# Editing a helical minibinder against a Paenibacillus serine protease

The starting design is a 73-residue helical minibinder that rests its first two helices against a serine protease from Paenibacillus glacialis. The structures and outcomes here are computed: plausible forecasts that no experiment has checked.

Target sequence, possibly a single domain: MDYFHLSLDPRISDPAEPAGLSNVVKTEMLTSSRSHELRELELQFPIRGVGQPTYPDYLERPFPLLSDGLKRLIEMYCPRMPYEPVGLLDIGRMRHDTYWLMVPPRNACLSGQSQFHPDGSLKELVLDSNKVGEQMLFQIDGIRETEIVIHLAVAESLLRRDFTGIKLTRVKQDTSH

Starting binder: NKEDDKILKRFFKRSKLLLKLLVKYLKKNGSSAYEEAEKLLIDVFQKAYKVSKRRAKRLAKIVMKALKKKVKQ

Predicted structure:
């Protein structure tokens, strides 16, 4: 079964970025055991200063954020995954956009064939086909980066629609026994 | 109205930065900006609080009344 890395299309110029989100939301809260803490937070942020901000359906900085339309599609495949609203504010333009912070399950499917740079950052992600399971959307456990991976069924559904700012890359699998 | 009060209590607790920025904007731009602020609040209630447009309009009016009071001080 094919899996795809979900990322922001690098051709998007000036993607909107919530200033201060990483000061309020800590990586430890983005787990099943602590995601309930997100409901108590004030998740309204001014956007970081850029000339002409764009609002694609997928944002990455500082954490993955889904547009309302993309969230509705993903929610059909992941209805029990936590989603918390995050407000992006451009007060100078009197603009407010609601995005969704998701808390994907962590999947311990990292193959030993995965490659890392000397500083410990991920160079090439390889999934262990015996460990990946059948999850529709997950993040990789055991790396410092947030790497969102989606099942082929979700990827095909995304591609049938006119979402903007999405890049899908097939993820290599280790099938050795 | 019990449900409206519950939503408003949650909104005021979770939106202190938004409200501060809106007051600052309204003080700077005067009454011509009030319609824009109300539309923004309607969108917040509809999307982040998942209420009907009719309820969102009612809640936004209540918030705008509080904002107008703050602008006057």
């Amino acid at each position: 079964m094919d899996y795809f890395h979900l990322s922001l299309d690098p051709r998007i110029s000036d993607p909107a970025e919530p200033a201060g989100l990483s000061n309020v939301v800590k990586t430890e809260m983005l787990t099943s055991s602590r995601s309930h803490e997100l409901r108590e937070l004030e998740l309204q942020f001014p956007i970081r200063g850029v000339g002409q901000p764009t609002y694609p359906d997928y944002l990455e900085r500082p954490f993955p954020l889904l547009s309302d339309g993309l969230k509705r599609l993903i929610e059909m495949y992941c209805p029990r995954m936590p989603y918390e609203p995050v407000g992006l504010l451009d007060i100078g333009r009197m603009r407010h956009d609601t995005y969704w912070l998701m808390v994907p399950p962590r999947n311990a499917c990292l193959s030993g064939q995965s490659q890392f740079h000397p500083d410990g950052s991920l160079k090439e992600l390889v999934l262990d086909s015996n460990k990946v399971g059948e999850q529709m959307l997950f993040q990789i456990d055991g790396i410092r980066e947030t790497e969102i991976v989606i099942h082929l069924a979700v990827a095909e559904s995304l591609l049938r629609r006119d979402f903007t700012g999405i890049k899908l890359t097939r993820v290599k699998q280790d099938t050795s026994h | 109205n019990k449900e409206d009060d519950k939503i408003l209590k949650r909104f005021f607790k979770r939106s202190k930065l938004l409200l501060k920025l809106l007051v600052k904007y309204l003080k700077k731009n005067g009454s011509s900006a009030y319609e824009e602020a109300e539309k923004l609040l309607i969108d917040v209630f509809q999307k982040a609080y998942k209420v009907s447009k009719r309820r969102a309009k009612r809640l936004a009016k209540i918030v705008m009344k509080a904002l107008k009071k703050k602008v006057k001080q």

The binder's first helix runs from the target's acidic E40 and E42 to its hydrophobic L89, I91 and M94. The second lies across the target's M94, H96, T98 and P85. Each trial edits the current lead, initially this design.

## R14V and L40Y

What if binder R14, skimming the target's R39 to Q44 stretch, becomes valine, and L40, against the target's M94 and H96, becomes tyrosine? The variant underperforms badly in silico and finds no reliable placement. Tyrosine may be too bulky here, though losing arginine could matter as much.

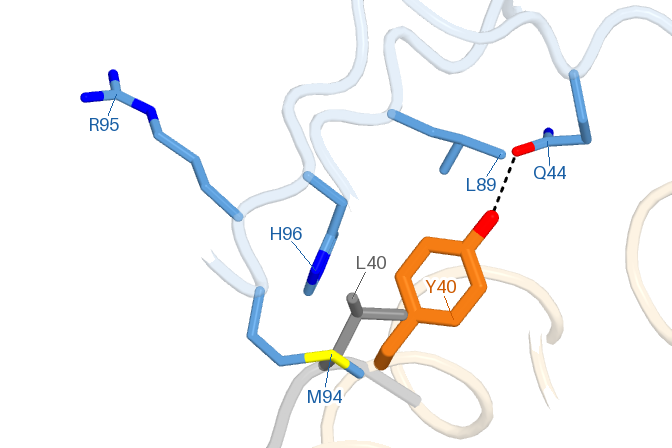
L40Y near target M94, R95 and H96, with the old side chain gray, the new one orange and the target's residues blue. In every panel, a dashed line is a polar contact in that particular model; some don't hold up in repeat predictions, and the text doesn't count them.

## R10L, L18F and L22F

Binder R10 sits near the target's like-charged R39, while L18 and L22 meet its L89 and M94. How do a leucine and two phenylalanines fare? They are computed to be unfavorable, and the docking becomes uncertain. The rings may crowd the interface, outweighing any relief from charge repulsion.

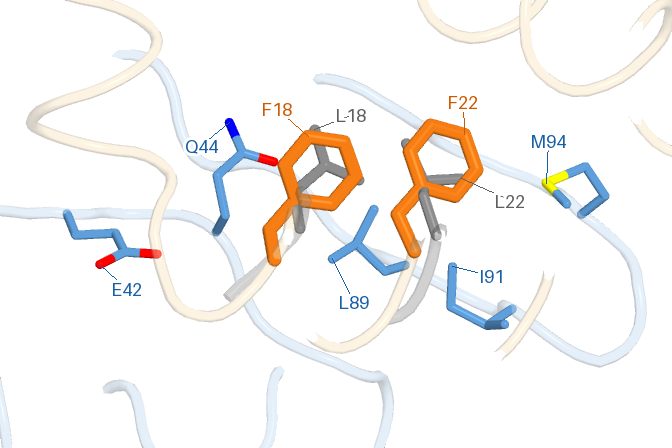
L18F and L22F, with the variant laid onto the earlier pose, near target L89, I91 and M94.

## L18F and Y25H

What about phenylalanine at binder L18, beside the target's L89, with histidine for Y25, which covers its I91 and M94? The modelled interface deteriorates. F18 adds the target's Q44 and H96 and H25 keeps tyrosine's partners, but binder K47 leaves target T98. Histidine may cover the hydrophobic patch less well.

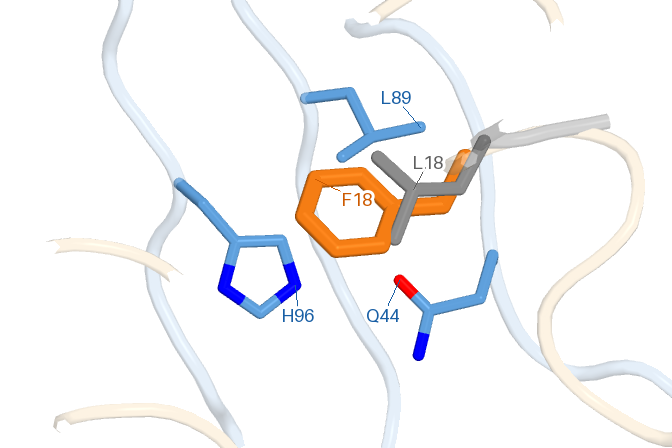
L18F beside target Q44, L89 and H96.

## L17Q, Y25F and D43P

Binder L17 makes a backbone hydrogen bond with the target's E42, Y25 meets its I91 and M94, and D43 grazes its H96. Do glutamine, phenylalanine and proline help? The result is inferior by the score. F25 holds its contacts, but Q17 and P43 make no lasting ones and the binder shifts. Proline plausibly disturbs the second helix.

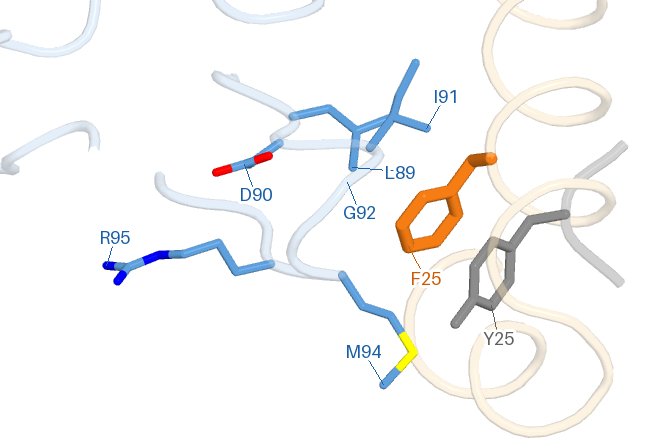
Y25F near target I91 and M94.

## R10K, L22F and E36V

Suppose binder R10, near the target's R39, becomes lysine, while L22 and E36, both against its M94, become phenylalanine and valine: what follows? This version underperforms in silico. V36 stays with target M94, but F22 only brushes target I91, and the binder moves, losing its backbone hydrogen bonds with target E42. The ring may fit poorly where leucine sat.

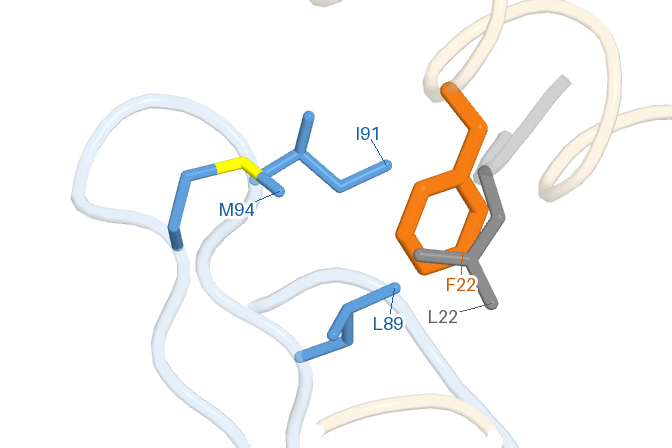
L22F near target L89, I91 and M94.

## L21Y and V44L

Is there room to enlarge binder L21, against the target's I91, and V44, against its H96? The pair is computed to be unfavorable. Y21 adds the target's P46 and L89, and L44 keeps valine's partner, so the contacts do not explain the decline.

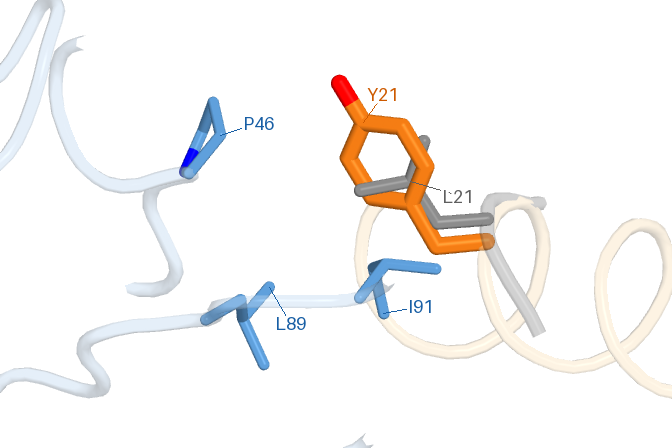
L21Y beside target P46, L89 and I91.

## A37D, D43S and K47L

Binder A37 and D43 lightly touch the target's M94 and H96, and K47 rests against its T98. What do aspartate, serine and leucine do there? The modelled interface deteriorates. L47 makes only glancing contact, and binder L22, E36 and L40 all lose target M94. A new charge beside that methionine may be unwelcome.

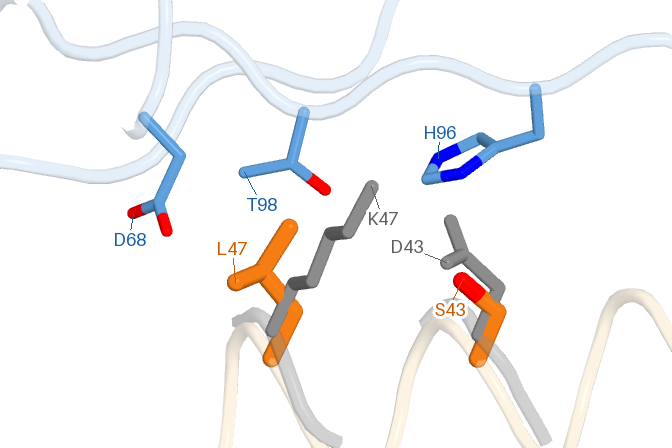
K47L and D43S near target D68, H96 and T98.

## R10M, R14E and K47A

What happens when the binder gives up R10 near the target's R39, R14 skimming its E42 and E84, and K47 against its T98? The variant is inferior by the score. M10 finds target L41, but the pose changes and the backbone hydrogen bonds with target E42 disappear. Glutamate at 14 may be repelled by the acidic surroundings.

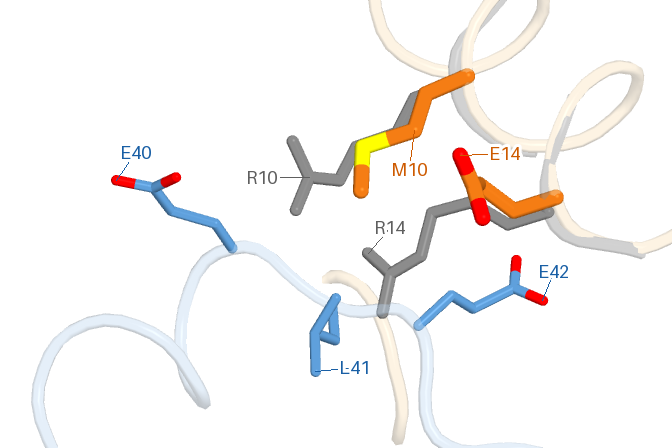
R14E and R10M, with the old binder laid onto the new pose, near target E40, L41 and E42.

## L17Y, L26F and K50Q

Binder L17 has its backbone hydrogen bond with the target's E42, L26 has no regular partner, and K50 touches the target's W100 close to its like-charged K71. How do tyrosine, phenylalanine and glutamine compare? The variant outperforms in silico by a wide margin and becomes the current lead, carrying all three edits forward.

Y17 keeps the hydrogen bond and spreads over the target's Q44, F45, P46 and L89. F26 stays off the target, while Q50 removes a likely repulsion. Binder R14 also gains a salt bridge with target E84, and K47 reaches target D68. The broad aromatic contact is an appealing explanation, but this trial cannot apportion credit.

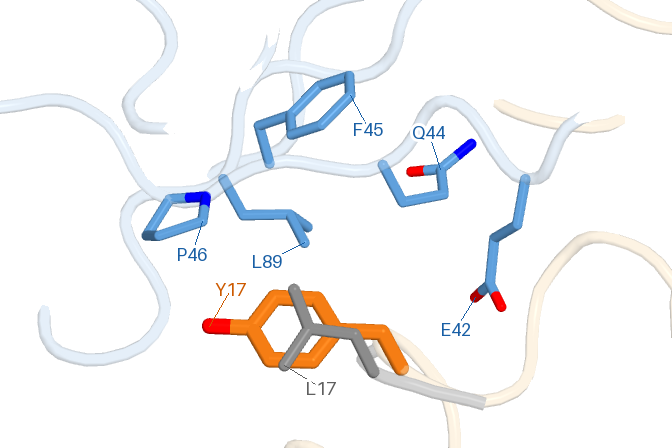
L17Y beside target E42, Q44, F45, P46 and L89.

## R10T and K47Q

Can neutral residues replace binder R10, grazing the target's R39 and E84, and K47, against its D68 and T98? The swap is computed to be unfavorable. Q47 hydrogen-bonds to target T98 but leaves D68, T10 makes no lasting contact, and binder R14 loses its salt bridge. The new bonds may not repay the lost charge attraction.

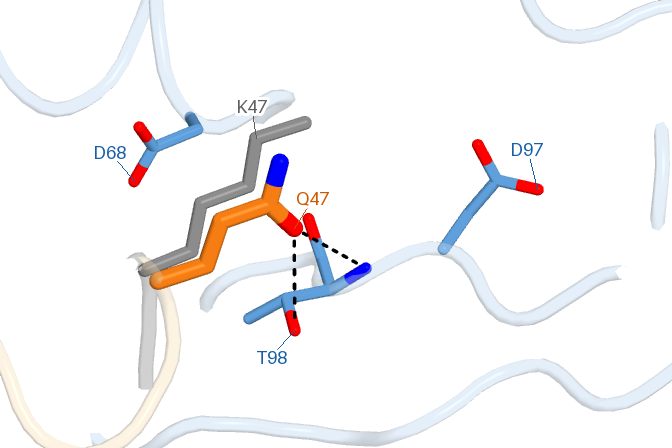
K47Q near target D68, D97 and T98.

## R14N, S15Y and V44Y

Binder R14 pairs with the target's E84, S15 brushes its E42 and Q44, and V44 meets its H96. What comes of an asparagine and two tyrosines? The modelled interface deteriorates sharply, leaving no trustworthy pose. Asparagine cannot form the salt bridge, and the rings may not fit where small residues sat.

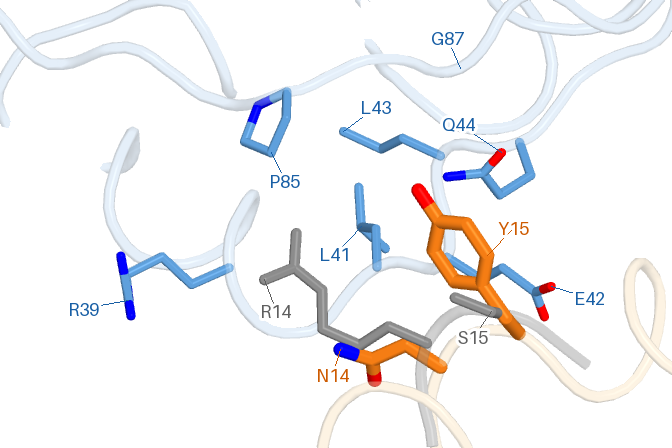
R14N and S15Y, with the variant laid onto the earlier pose, near target R39, E42, Q44 and P85.

## L18R and E36Y

What if arginine replaces binder L18, against the target's L89 and H96, and tyrosine replaces E36, against its M94? The outcome is far inferior by the score. R18 hydrogen-bonds to target Q44 and Y36 to the backbone of target R95, yet binder L22 and L40 lose target M94. Placing a charge amid hydrophobic packing is probably costly.

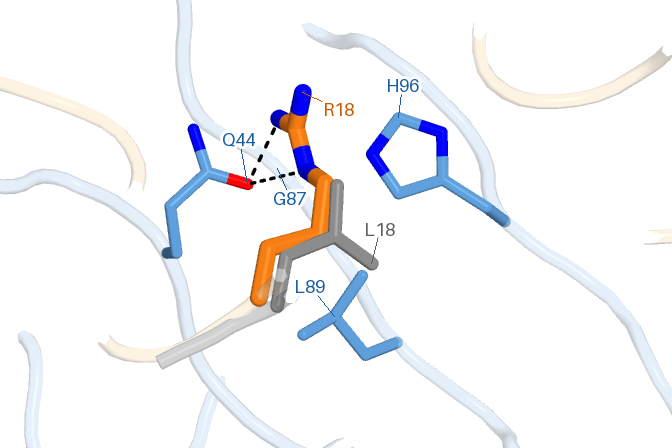
L18R beside target Q44, L89 and H96.

## Y17Q and K47L

Binder Y17 spans the target's Q44, F45, P46 and L89, and K47 meets its D68 and T98. Can glutamine and leucine stand in? They underperform heavily in silico. Q17 retains only the backbone hydrogen bond with target E42, L47 loses target D68, and binder R14's salt bridge goes. Losing the ring's packing probably contributes.

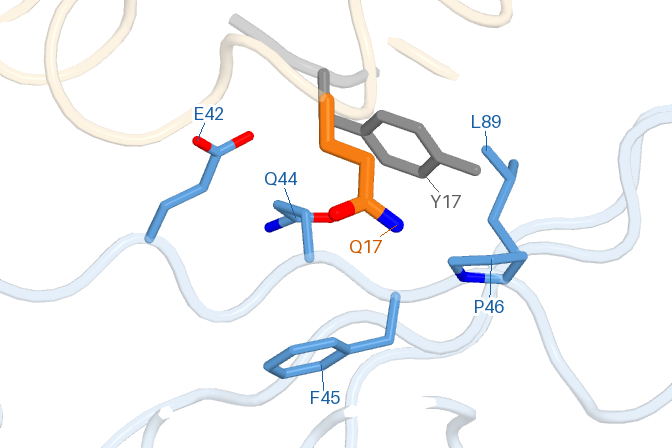
Y17Q near target E42, Q44, F45, P46 and L89.

## L40M and L67I

How does the binder take methionine at L40, against the target's M94 and H96, and isoleucine at L67, off the interface in the third helix? The modelled interface improves, and both edits pass into the current lead. M40 keeps leucine's partners and adds target R95, although binder E36 loses its hold on target M94. Flexible methionine may follow this surface better than leucine or tyrosine. I67 stays off the target, but could contribute through the fold.

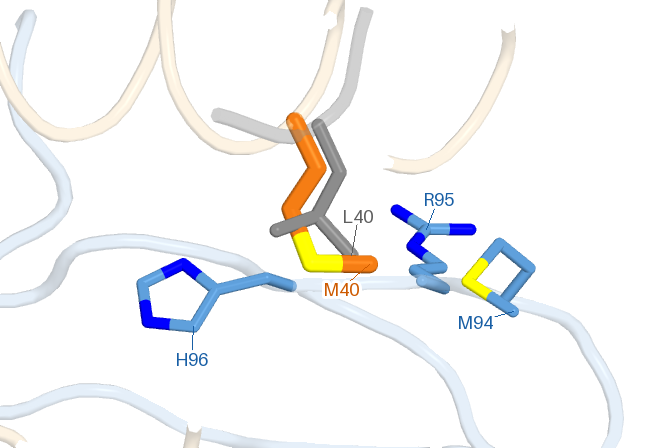
L40M beside target M94, R95 and H96.

## Y17I and L22F

What if the ring moves along the helix, with isoleucine for binder Y17, over the target's Q44, F45, P46 and L89, and phenylalanine for L22, against its I91 and M94? This is computed to be strongly unfavorable. I17 contacts only target E42, and F22 keeps target I91 but loses M94. Both positions seem to prefer their previous shapes.

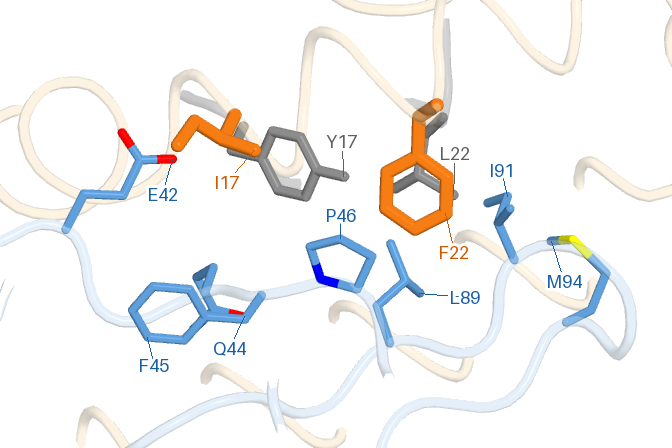
Y17I and L22F near target E42, F45, P46, L89, I91 and M94.

## R14K, S15L and E36W

Binder R14 and S15 now only skim the target around E42 and Q44, and E36 grazes its M94. Do lysine, leucine and tryptophan make more of these positions? The variant is markedly inferior by the score. K14 hydrogen-bonds to the target's E40 backbone, L15 meets its E42 and Q44, and W36 covers its L89, I91, M94 and R95. But the binder shifts: K13 loses its salt bridge with target E40, and Y17 loses target Q44 and L89. The added bulk may displace better contacts.

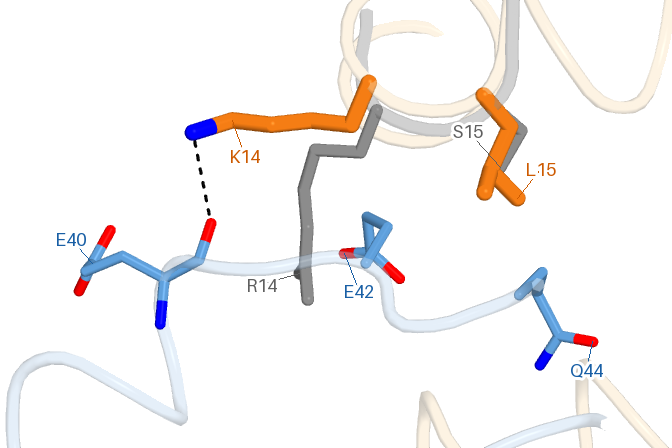
R14K and S15L, with the old binder laid onto the new pose, near target E40, E42 and Q44.

## What this target wants

The best design carries L17Y, L26F, K50Q, L40M and L67I. It is far superior to the start by the score, with a confidently predicted interface.

Final binder: NKEDDKILKRFFKRSKYLLKLLVKYFKKNGSSAYEEAEKMLIDVFQKAYQVSKRRAKRLAKIVMKAIKKKVKQ

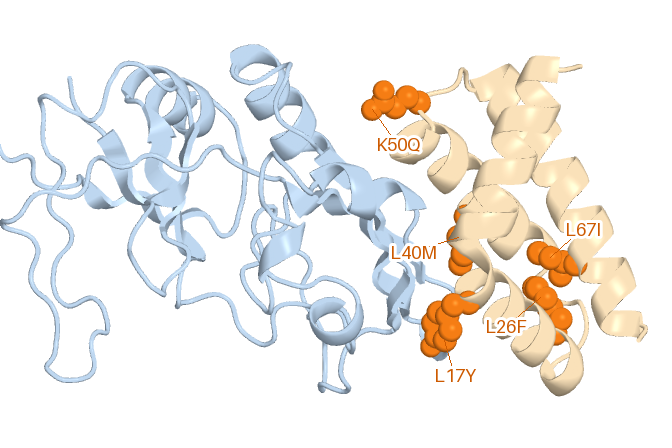
The final complex, with the target pale blue, the binder pale orange and side chains that differ from the start as orange spheres.

The predictions favor tyrosine at binder position 17, spanning the target's Q44, F45, P46 and L89. They favor leucines at 18, 21 and 22 and tyrosine at 25 over the target's hydrophobic L89, I91 and M94. On the second helix, they favor flexible methionine at 40 along the target's M94 to H96, with compact V44 and A48 against its H96 and P85.

Around that core, the binder's K13 pairs with target E40, K16 hydrogen-bonds through the backbone with target E42, and K47 meets target D68 and T98. Arginine at 14 looks worth keeping, since every variant replacing it falls behind.

The predictions disfavor extra bulk at binder positions 15, 18, 21, 22, 36 and 44, new charges beside the hydrophobic patch, and proline within the second helix. Because every trial combines edits, these preferences are inferences. New contacts often accompany a poorer prediction, especially when established ones are lost.